Biochemist: The target is a Trm112 family protein from Streptomyces: MNPDDPLLKILACPLDKGPLVLLLPEEPGPDAGTDAPAGTGGAADQALYNPRLRRRYPILDGIPQLLPSSGEQVTEDEHERLLERAAS

The starting antibody Fv is: VH: EVQLVESGGGLVQPGRSLRLSCTASGFTDNIQIIDWVRQAPGKGLEWVAEIISVEDPEHTEYAESVKGRFTISRDDSKSIVYLQMNSLRTEDTALYYCTRNVVYEIGYSYYQAMDVWGKGTTVTVSS VL: DIQMTQSPSSVSASVGDRVTITCRASQSIGNNLNWYQQKPGKAPKLLIYKANTLQSGVPSRFSGSGSGTDFTLTISSLQPEDFASYFCQQDGFVPATFGGGTKVEME

Co-folded model of the target and the binder:
Amino acid sequence: MNPDDPLLKILACPLDKGPLVLLLPEEPGPDAGTDAPAGTGGAADQALYNPRLRRRYPILDGIPQLLPSSGEQVTEDEHERLLERAAS
Amino acid sequence: EVQLVESGGGLVQPGRSLRLSCTASGFTDNIQIIDWVRQAPGKGLEWVAEIISVEDPEHTEYAESVKGRFTISRDDSKSIVYLQMNSLRTEDTALYYCTRNVVYEIGYSYYQAMDVWGKGTTVTVSS
Amino acid sequence: DIQMTQSPSSVSASVGDRVTITCRASQSIGNNLNWYQQKPGKAPKLLIYKANTLQSGVPSRFSGSGSGTDFTLTISSLQPEDFASYFCQQDGFVPATFGGGTKVEME
């Protein structure tokens, strides 16, 4: 998903209906080190983040996965790191 | 089967406080969205407050008419939702329902609906 | 806030009649529109969500239509248990807002 994609202005969290922040991959993509089942996540190198609920939604093949069950809780430590990166 | 039961309503004078409770049972999901909706005598429905719980953090929202006076919260077991109502006014007189919101999603869109309602608890604010 | 204007405020009807209730949003809400039924002394009951999807257990004589700003609830053949008040509600924006209600009364 392009950071300038106009969908970002329209997309909202399915739980609180508030704005989501686009997260980019942290590092160049090693395919390391997961035995995750086939079909899980796919190429989830981007995500949409709700900082209010600390909930992250994957983007698979450019398509946001906004089912409530698709969300993943982010730890307090990772939340703090994400806030530091979002501060431009 | 999900059930919601409200309690704590009563007759109070303006400026006083009440705390309503909503006891929830039968929930199987970690994600719970509970709203308070009120109905003044002979009137329609007015949304009051919402609490969204996803394991750890909670998010709350309030109607402008109650912001700063009402506080929605949940107990540690997540089976009781409270509505603390301070500085009550006569216009707060209503039957108060707690409701569950359920989220449905299709593509980029999501939909919520209040699919479970309690029977309500009456709050009367009168001098 | 999104204003929901519901009409008529009441309608007198007989068993077997077709009843139509309208709801208009002050701005586009897409399909984020729900319908509730409330009988006297009872809590509201969800009838329709997503503008046109029937909740489980709701009879097929109920239907919803519309998108954007204009929505309709239809009862194709009114039954004795359908005399009640009906409310629309938008769920696309905070705060959630309800229409003023339509009371369907026996003629």

Structural biologist: All the structures and binding outcomes here are computed predictions, not measurements.

Biochemist: Numbering each chain sequentially, does light Asp91Tyr give better predicted affinity than the parent sequence has?

Structural biologist: No, poorer predicted affinity. The backbone of this CDR-L3 aspartate hydrogen-bonds to target Lys17. The variant cannot be placed reliably, so I can only infer that an acid suits that lysine better than a bulky ring.

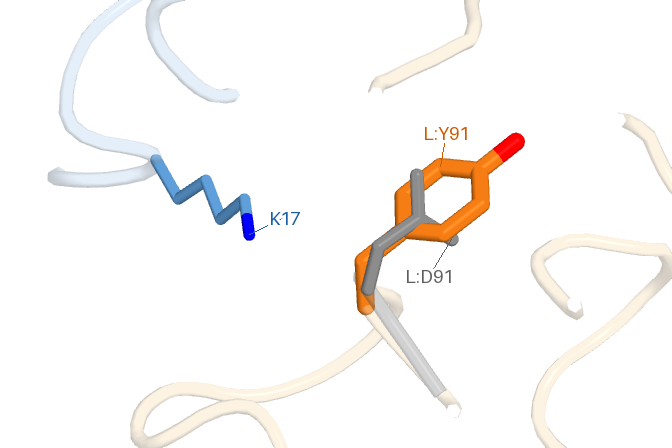
Light Asp91Tyr is overlaid on the earlier pose near target Lys17, with the old side chain gray, the new orange and the target blue. Throughout, dashed lines are the polar contacts of just the one model drawn; the text goes by what most predictions agree on, which may be fewer bonds.

Biochemist: Does heavy Tyr110Glu improve modelled binding, or is it a liability?

Structural biologist: It's a predicted liability. This CDR-H3 tyrosine rests against target Pro14, and a charged side chain probably suits that nonpolar ring less well. The variant's own contacts are uncertain.

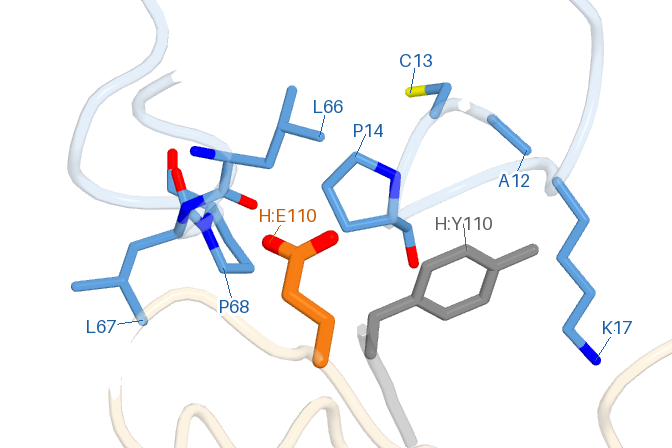
Heavy Tyr110Glu is overlaid on the earlier pose near target Pro14, Leu67 and Pro68.

Biochemist: Tell me plainly whether heavy Ile52Leu helps or harms.

Structural biologist: It harms predicted binding. In CDR-H2, the isoleucine fits against target Leu15, Asp16 and Leu53. Leucine is just as large but branches differently, so shape may matter, although no dependable pose emerges.

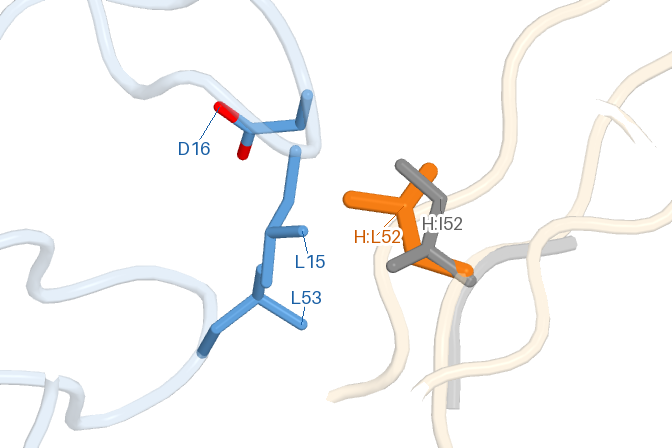
Heavy Ile52Leu is overlaid on the earlier pose near target Leu15, Asp16 and Leu53.

Biochemist: Does heavy Asp29Gly/Tyr108Glu make a weaker binder?

Structural biologist: Yes, predicted weaker, with its placement unresolved. Asp29 in CDR-H1 has no consistent target contact, and Tyr108 in CDR-H3 only grazes target Ile63. Those contacts don't explain the loss.

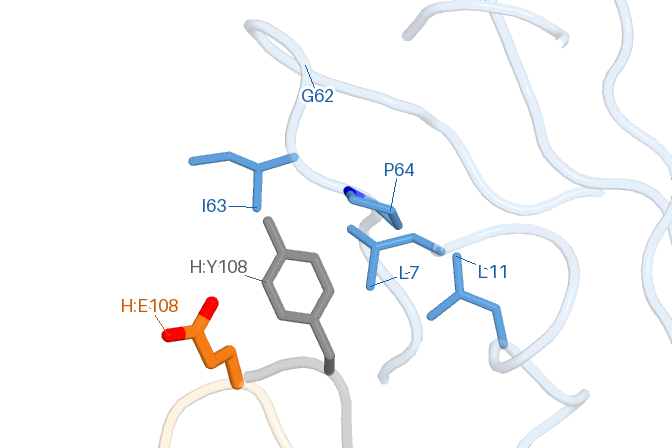
Heavy Tyr108Glu is overlaid on the earlier pose near target Ile63 and Pro64.

Biochemist: Good or bad for binding: heavy Ile31Leu/light Asp91Gly?

Structural biologist: Bad, as modelled. Ile31 in CDR-H1 meets target Leu15 and Pro68, while light Asp91 bonds to target Lys17. Reshaping the first or making the second more flexible could be responsible, but there is no trustworthy complex to inspect.

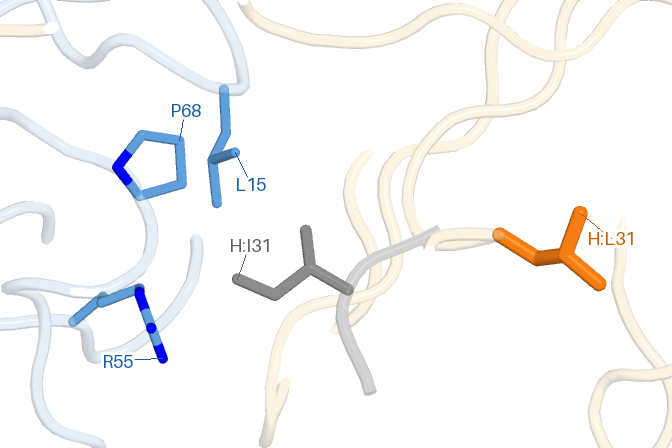
Heavy Ile31Leu is overlaid on the earlier pose near target Leu15, Arg55 and Pro68.

Biochemist: Does heavy Val103Ile/light Gly92Ala beat the parent sequence on affinity?

Structural biologist: No, predicted affinity is about equal, so neither change is kept. Heavy Val103 touches target Pro14 and Pro68, whereas isoleucine retains only Pro68. Light position 92 skims target Lys17 either way. Heavy Ile31, Ile33 and Gln112 also lose some packing, without evident net cost.

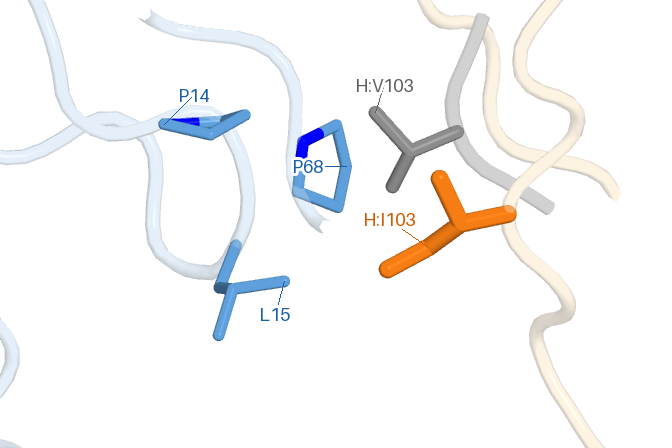
Heavy Val103Ile is shown with target Pro14, Leu15 and Pro68.

Biochemist: Is heavy Glu50Val an improvement or a liability?

Structural biologist: A liability, by prediction. This CDR-H2 glutamate has no persistent target contact and the variant's pose is uncertain, so the contacts offer no explanation.

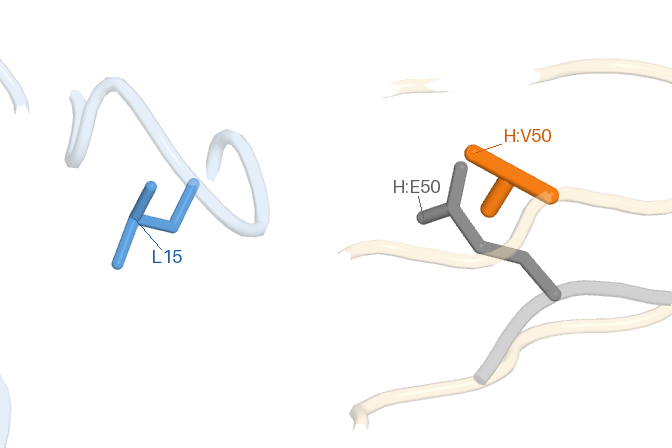
Heavy Glu50Val is shown with target Leu15.

Biochemist: Plainly, does heavy Val54Ile/Val103Thr help or harm?

Structural biologist: It harms expected binding and leaves the pose in doubt. Heavy Val54 nestles against target Leu53, Arg55 and Gln73, and heavy Val103 against target Pro14 and Pro68. Isoleucine might crowd the first site, or threonine's hydroxyl might be unwelcome beside the prolines.

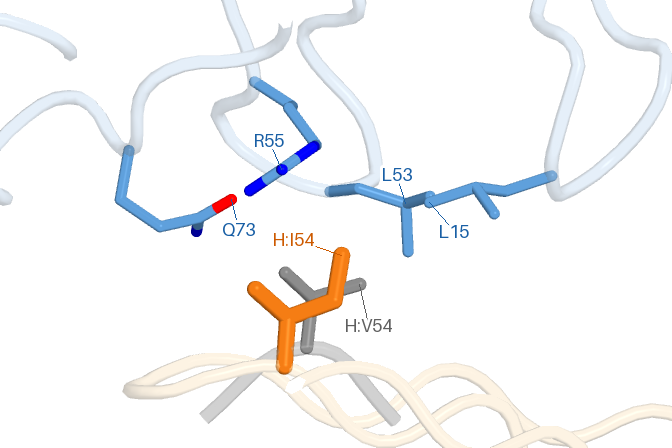
Heavy Val54Ile is shown with target Leu53, Arg55 and Gln73.

Biochemist: Does heavy Pro57Val weaken the binder?

Structural biologist: No, it's predicted to be far stronger, and this variant becomes the parent sequence. Both residues lie against target Leu53 and Arg54, so new partners don't explain the gain. Perhaps releasing proline's backbone constraint lets CDR-H2 settle better while valine preserves the nonpolar contact.

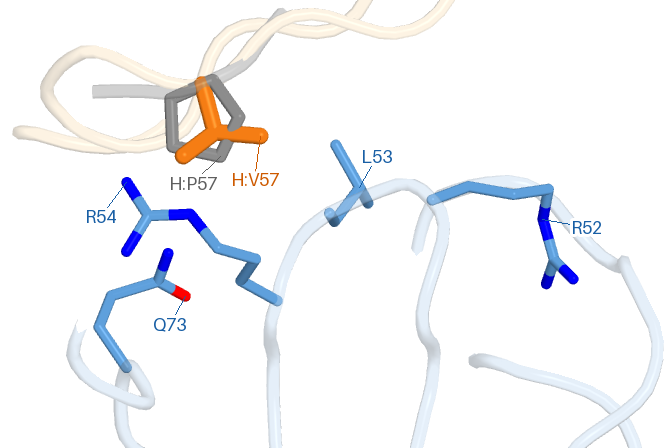
Heavy Pro57Val is shown with target Leu53 and Arg54.

Biochemist: Is heavy Gln32Phe/Gln112Tyr good or bad for binding?

Structural biologist: Good, in the prediction, and both changes carry forward. Heavy Gln112 hydrogen-bonds to target Lys17 and the backbone of Pro14 and Leu15. Tyrosine keeps only the Pro14 bond but lies against Pro14 and Lys17, while heavy Tyr110 gains contact with target Leu67. Added packing may outweigh the lost bonds. Heavy position 32 has no steady contact either way, but could contribute indirectly.

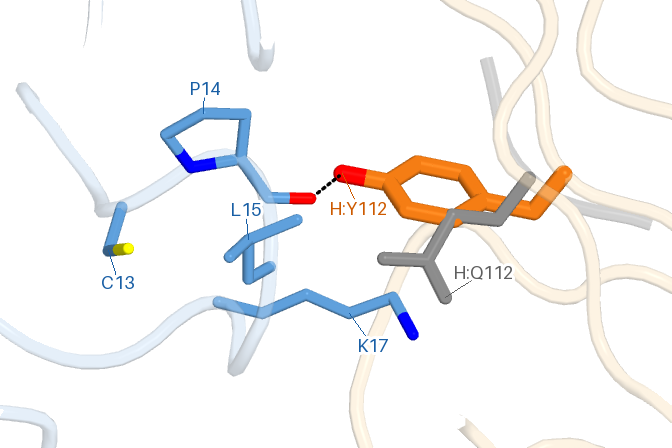
Heavy Gln112Tyr is shown with target Pro14, Leu15 and Lys17.

Biochemist: Does heavy Glu105Asp/Gly107Arg give better affinity than this parent sequence has?

Structural biologist: No, far poorer predicted affinity. Glu105 in CDR-H3 lies along target Leu67, Pro68 and Ser69, hydrogen-bonding to the serine's backbone and side chain. Aspartate keeps the charge but loses Ser69, plausibly because it is shorter. Heavy position 107 only brushes target Leu67 either way, though replacing glycine could strain the loop. Heavy Tyr110 also trades target Leu67 and Pro68 for a bond to the Leu66 backbone, and heavy Tyr108 settles against target Ile63. Neither change can be blamed alone.

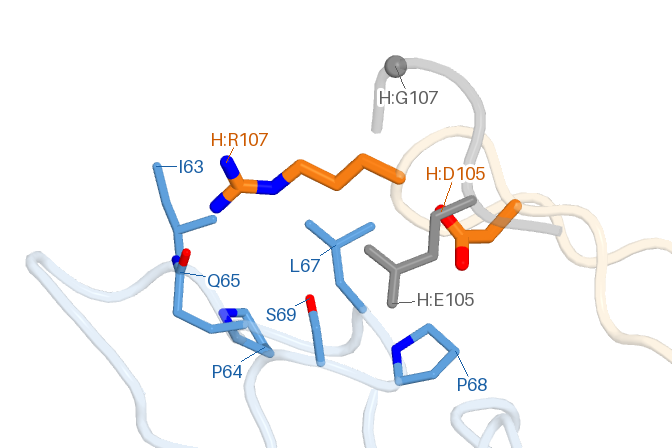
Heavy Glu105Asp/Gly107Arg is shown with target Leu67, Pro68 and Ser69.

Biochemist: Does heavy Glu58Arg/Tyr112His improve binding, or is it a liability?

Structural biologist: It improves predicted binding, giving a new parent sequence. Histidine keeps the bond to target Pro14's backbone and the Lys17 contact, and packs against Leu15 instead of Pro14. Heavy Tyr110 loses target Leu67 and Pro68, so those contacts look dispensable. The smaller ring may fit better, but the charge reversal at heavy 58 could also matter, although both residues there only graze target Arg52 and Leu53.

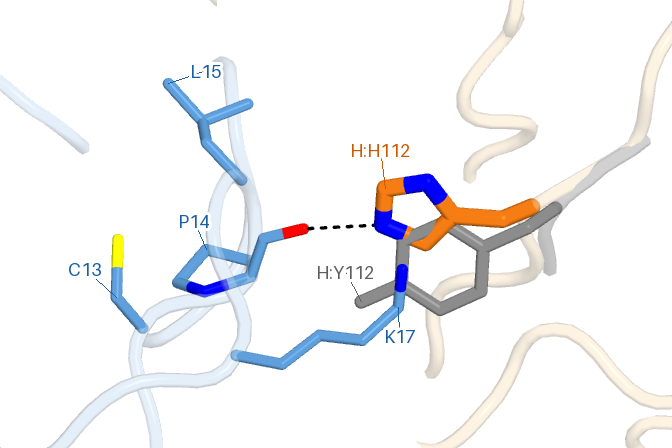
Heavy Tyr112His is shown with target Pro14, Leu15 and Lys17.

Biochemist: Tell me whether heavy Ile52Met/light Gly92Ser helps or harms.

Structural biologist: It harms computed binding greatly. Methionine meets the same target Leu15, Asp16 and Leu53, and light position 92 stays at the fringe of target Lys17, so the contacts don't account for it. Together with the leucine variant, it suggests a preference for isoleucine's shape, though serine may share the blame.

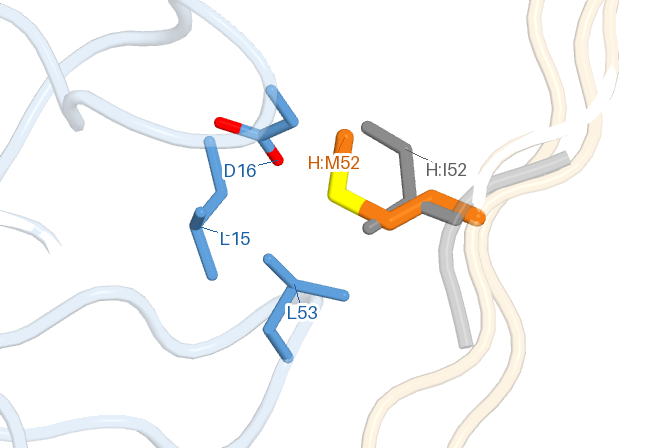
Heavy Ile52Met is shown with target Leu15, Asp16 and Leu53.

Biochemist: Does heavy His112Trp make a weaker binder?

Structural biologist: Yes, far weaker in the prediction. Tryptophan retains the bond to target Pro14's backbone and the Lys17 contact, but shifts its packing from Leu15 to Pro14. Heavy Val54, Val103 and Tyr110 gain contacts, yet heavy Glu105 loses target Pro68 and its bonds to Ser69. I infer that the large ring displaces CDR-H3.

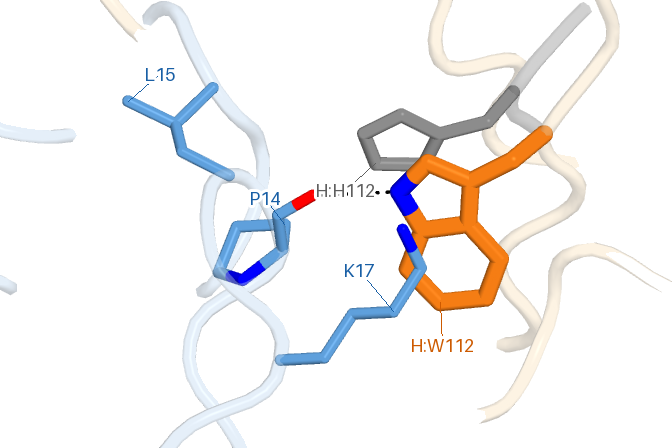
Heavy His112Trp is shown with target Pro14, Leu15 and Lys17.

Biochemist: Good or bad: heavy Arg58Tyr/light Asp91Glu?

Structural biologist: Neither, as predicted, so the parent sequence stays. Heavy position 58 remains in marginal contact with target Arg52 and Leu53. In this parent sequence, light Asp91 has a salt bridge to target Lys17 alongside its backbone hydrogen bond, and glutamate preserves both.

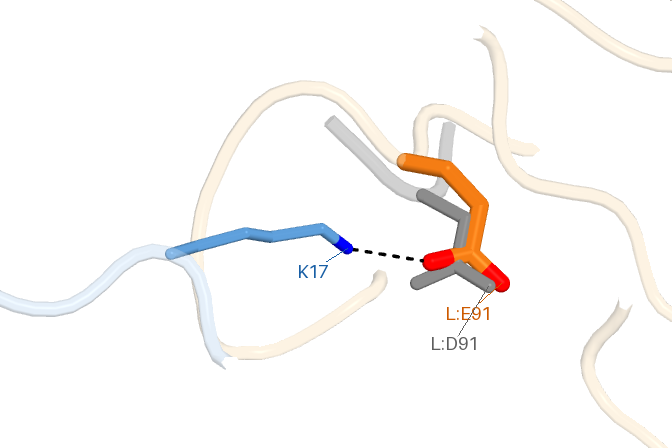
Light Asp91Glu is shown with target Lys17.

Biochemist: Does heavy Asp56Thr/Ser109Thr give better affinity than the parent sequence has?

Structural biologist: No, about equal predicted affinity, and it isn't kept. Heavy Asp56's salt bridge to target Arg54 gives way to a glancing touch, while heavy position 109 still just reaches target Leu67. That bridge may contribute little, perhaps because water competes for both charges.

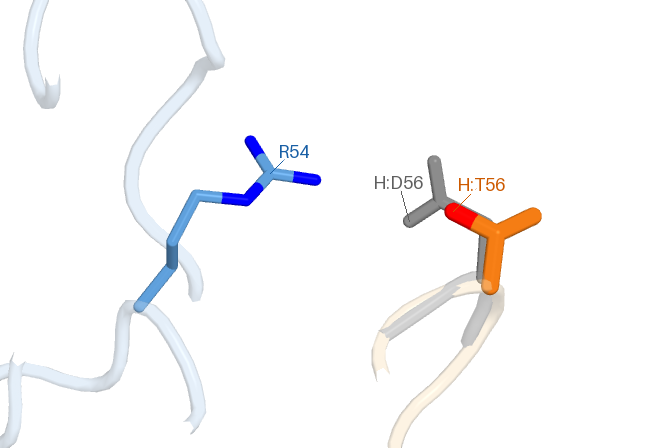
Heavy Asp56Thr is shown with target Arg54.

Biochemist: Which variant is best overall?

Structural biologist: Heavy Gln32Phe/Pro57Val/Glu58Arg/Gln112His, with the light chain unchanged. It is predicted to bind far better than the start, with a confidently modelled interface: VH: EVQLVESGGGLVQPGRSLRLSCTASGFTDNIFIIDWVRQAPGKGLEWVAEIISVEDVRHTEYAESVKGRFTISRDDSKSIVYLQMNSLRTEDTALYYCTRNVVYEIGYSYYHAMDVWGKGTTVTVSS VL: DIQMTQSPSSVSASVGDRVTITCRASQSIGNNLNWYQQKPGKAPKLLIYKANTLQSGVPSRFSGSGSGTDFTLTISSLQPEDFASYFCQQDGFVPATFGGGTKVEME

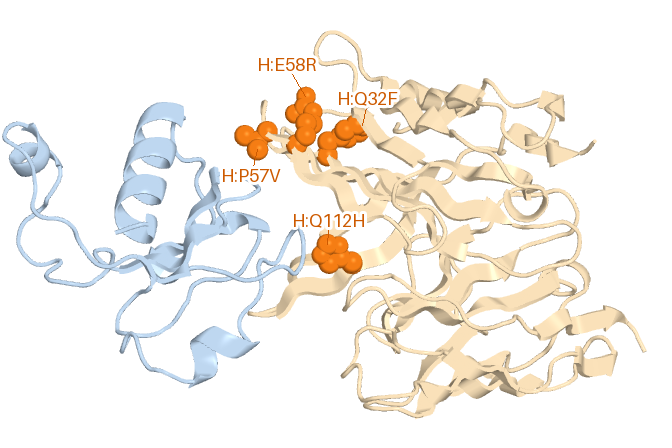
The final complex shows the target in pale blue and the binder in pale orange, with side chains that differ from the start as orange spheres.

Biochemist: What does this target want from a binder?

Structural biologist: The predictions favor branched nonpolar side chains around target Leu15 and Leu53: heavy Ile31, Ile52, Val54 and Val57, the last being the only gain traced to a single change. In CDR-H3, they favor Tyr110 against target Pro14, His112 bonding to that proline's backbone, Val103 or isoleucine beside target Pro68, and Glu105 reaching target Ser69. At light 91, either acid suits target Lys17. Heavy 56 and 58 appear more tolerant.

They disfavor heavy Glu50Val, Ile52Leu, Tyr110Glu and His112Trp, and light Asp91Tyr. Paired changes also argue, less directly, against methionine at heavy 52 and against shortening heavy Glu105.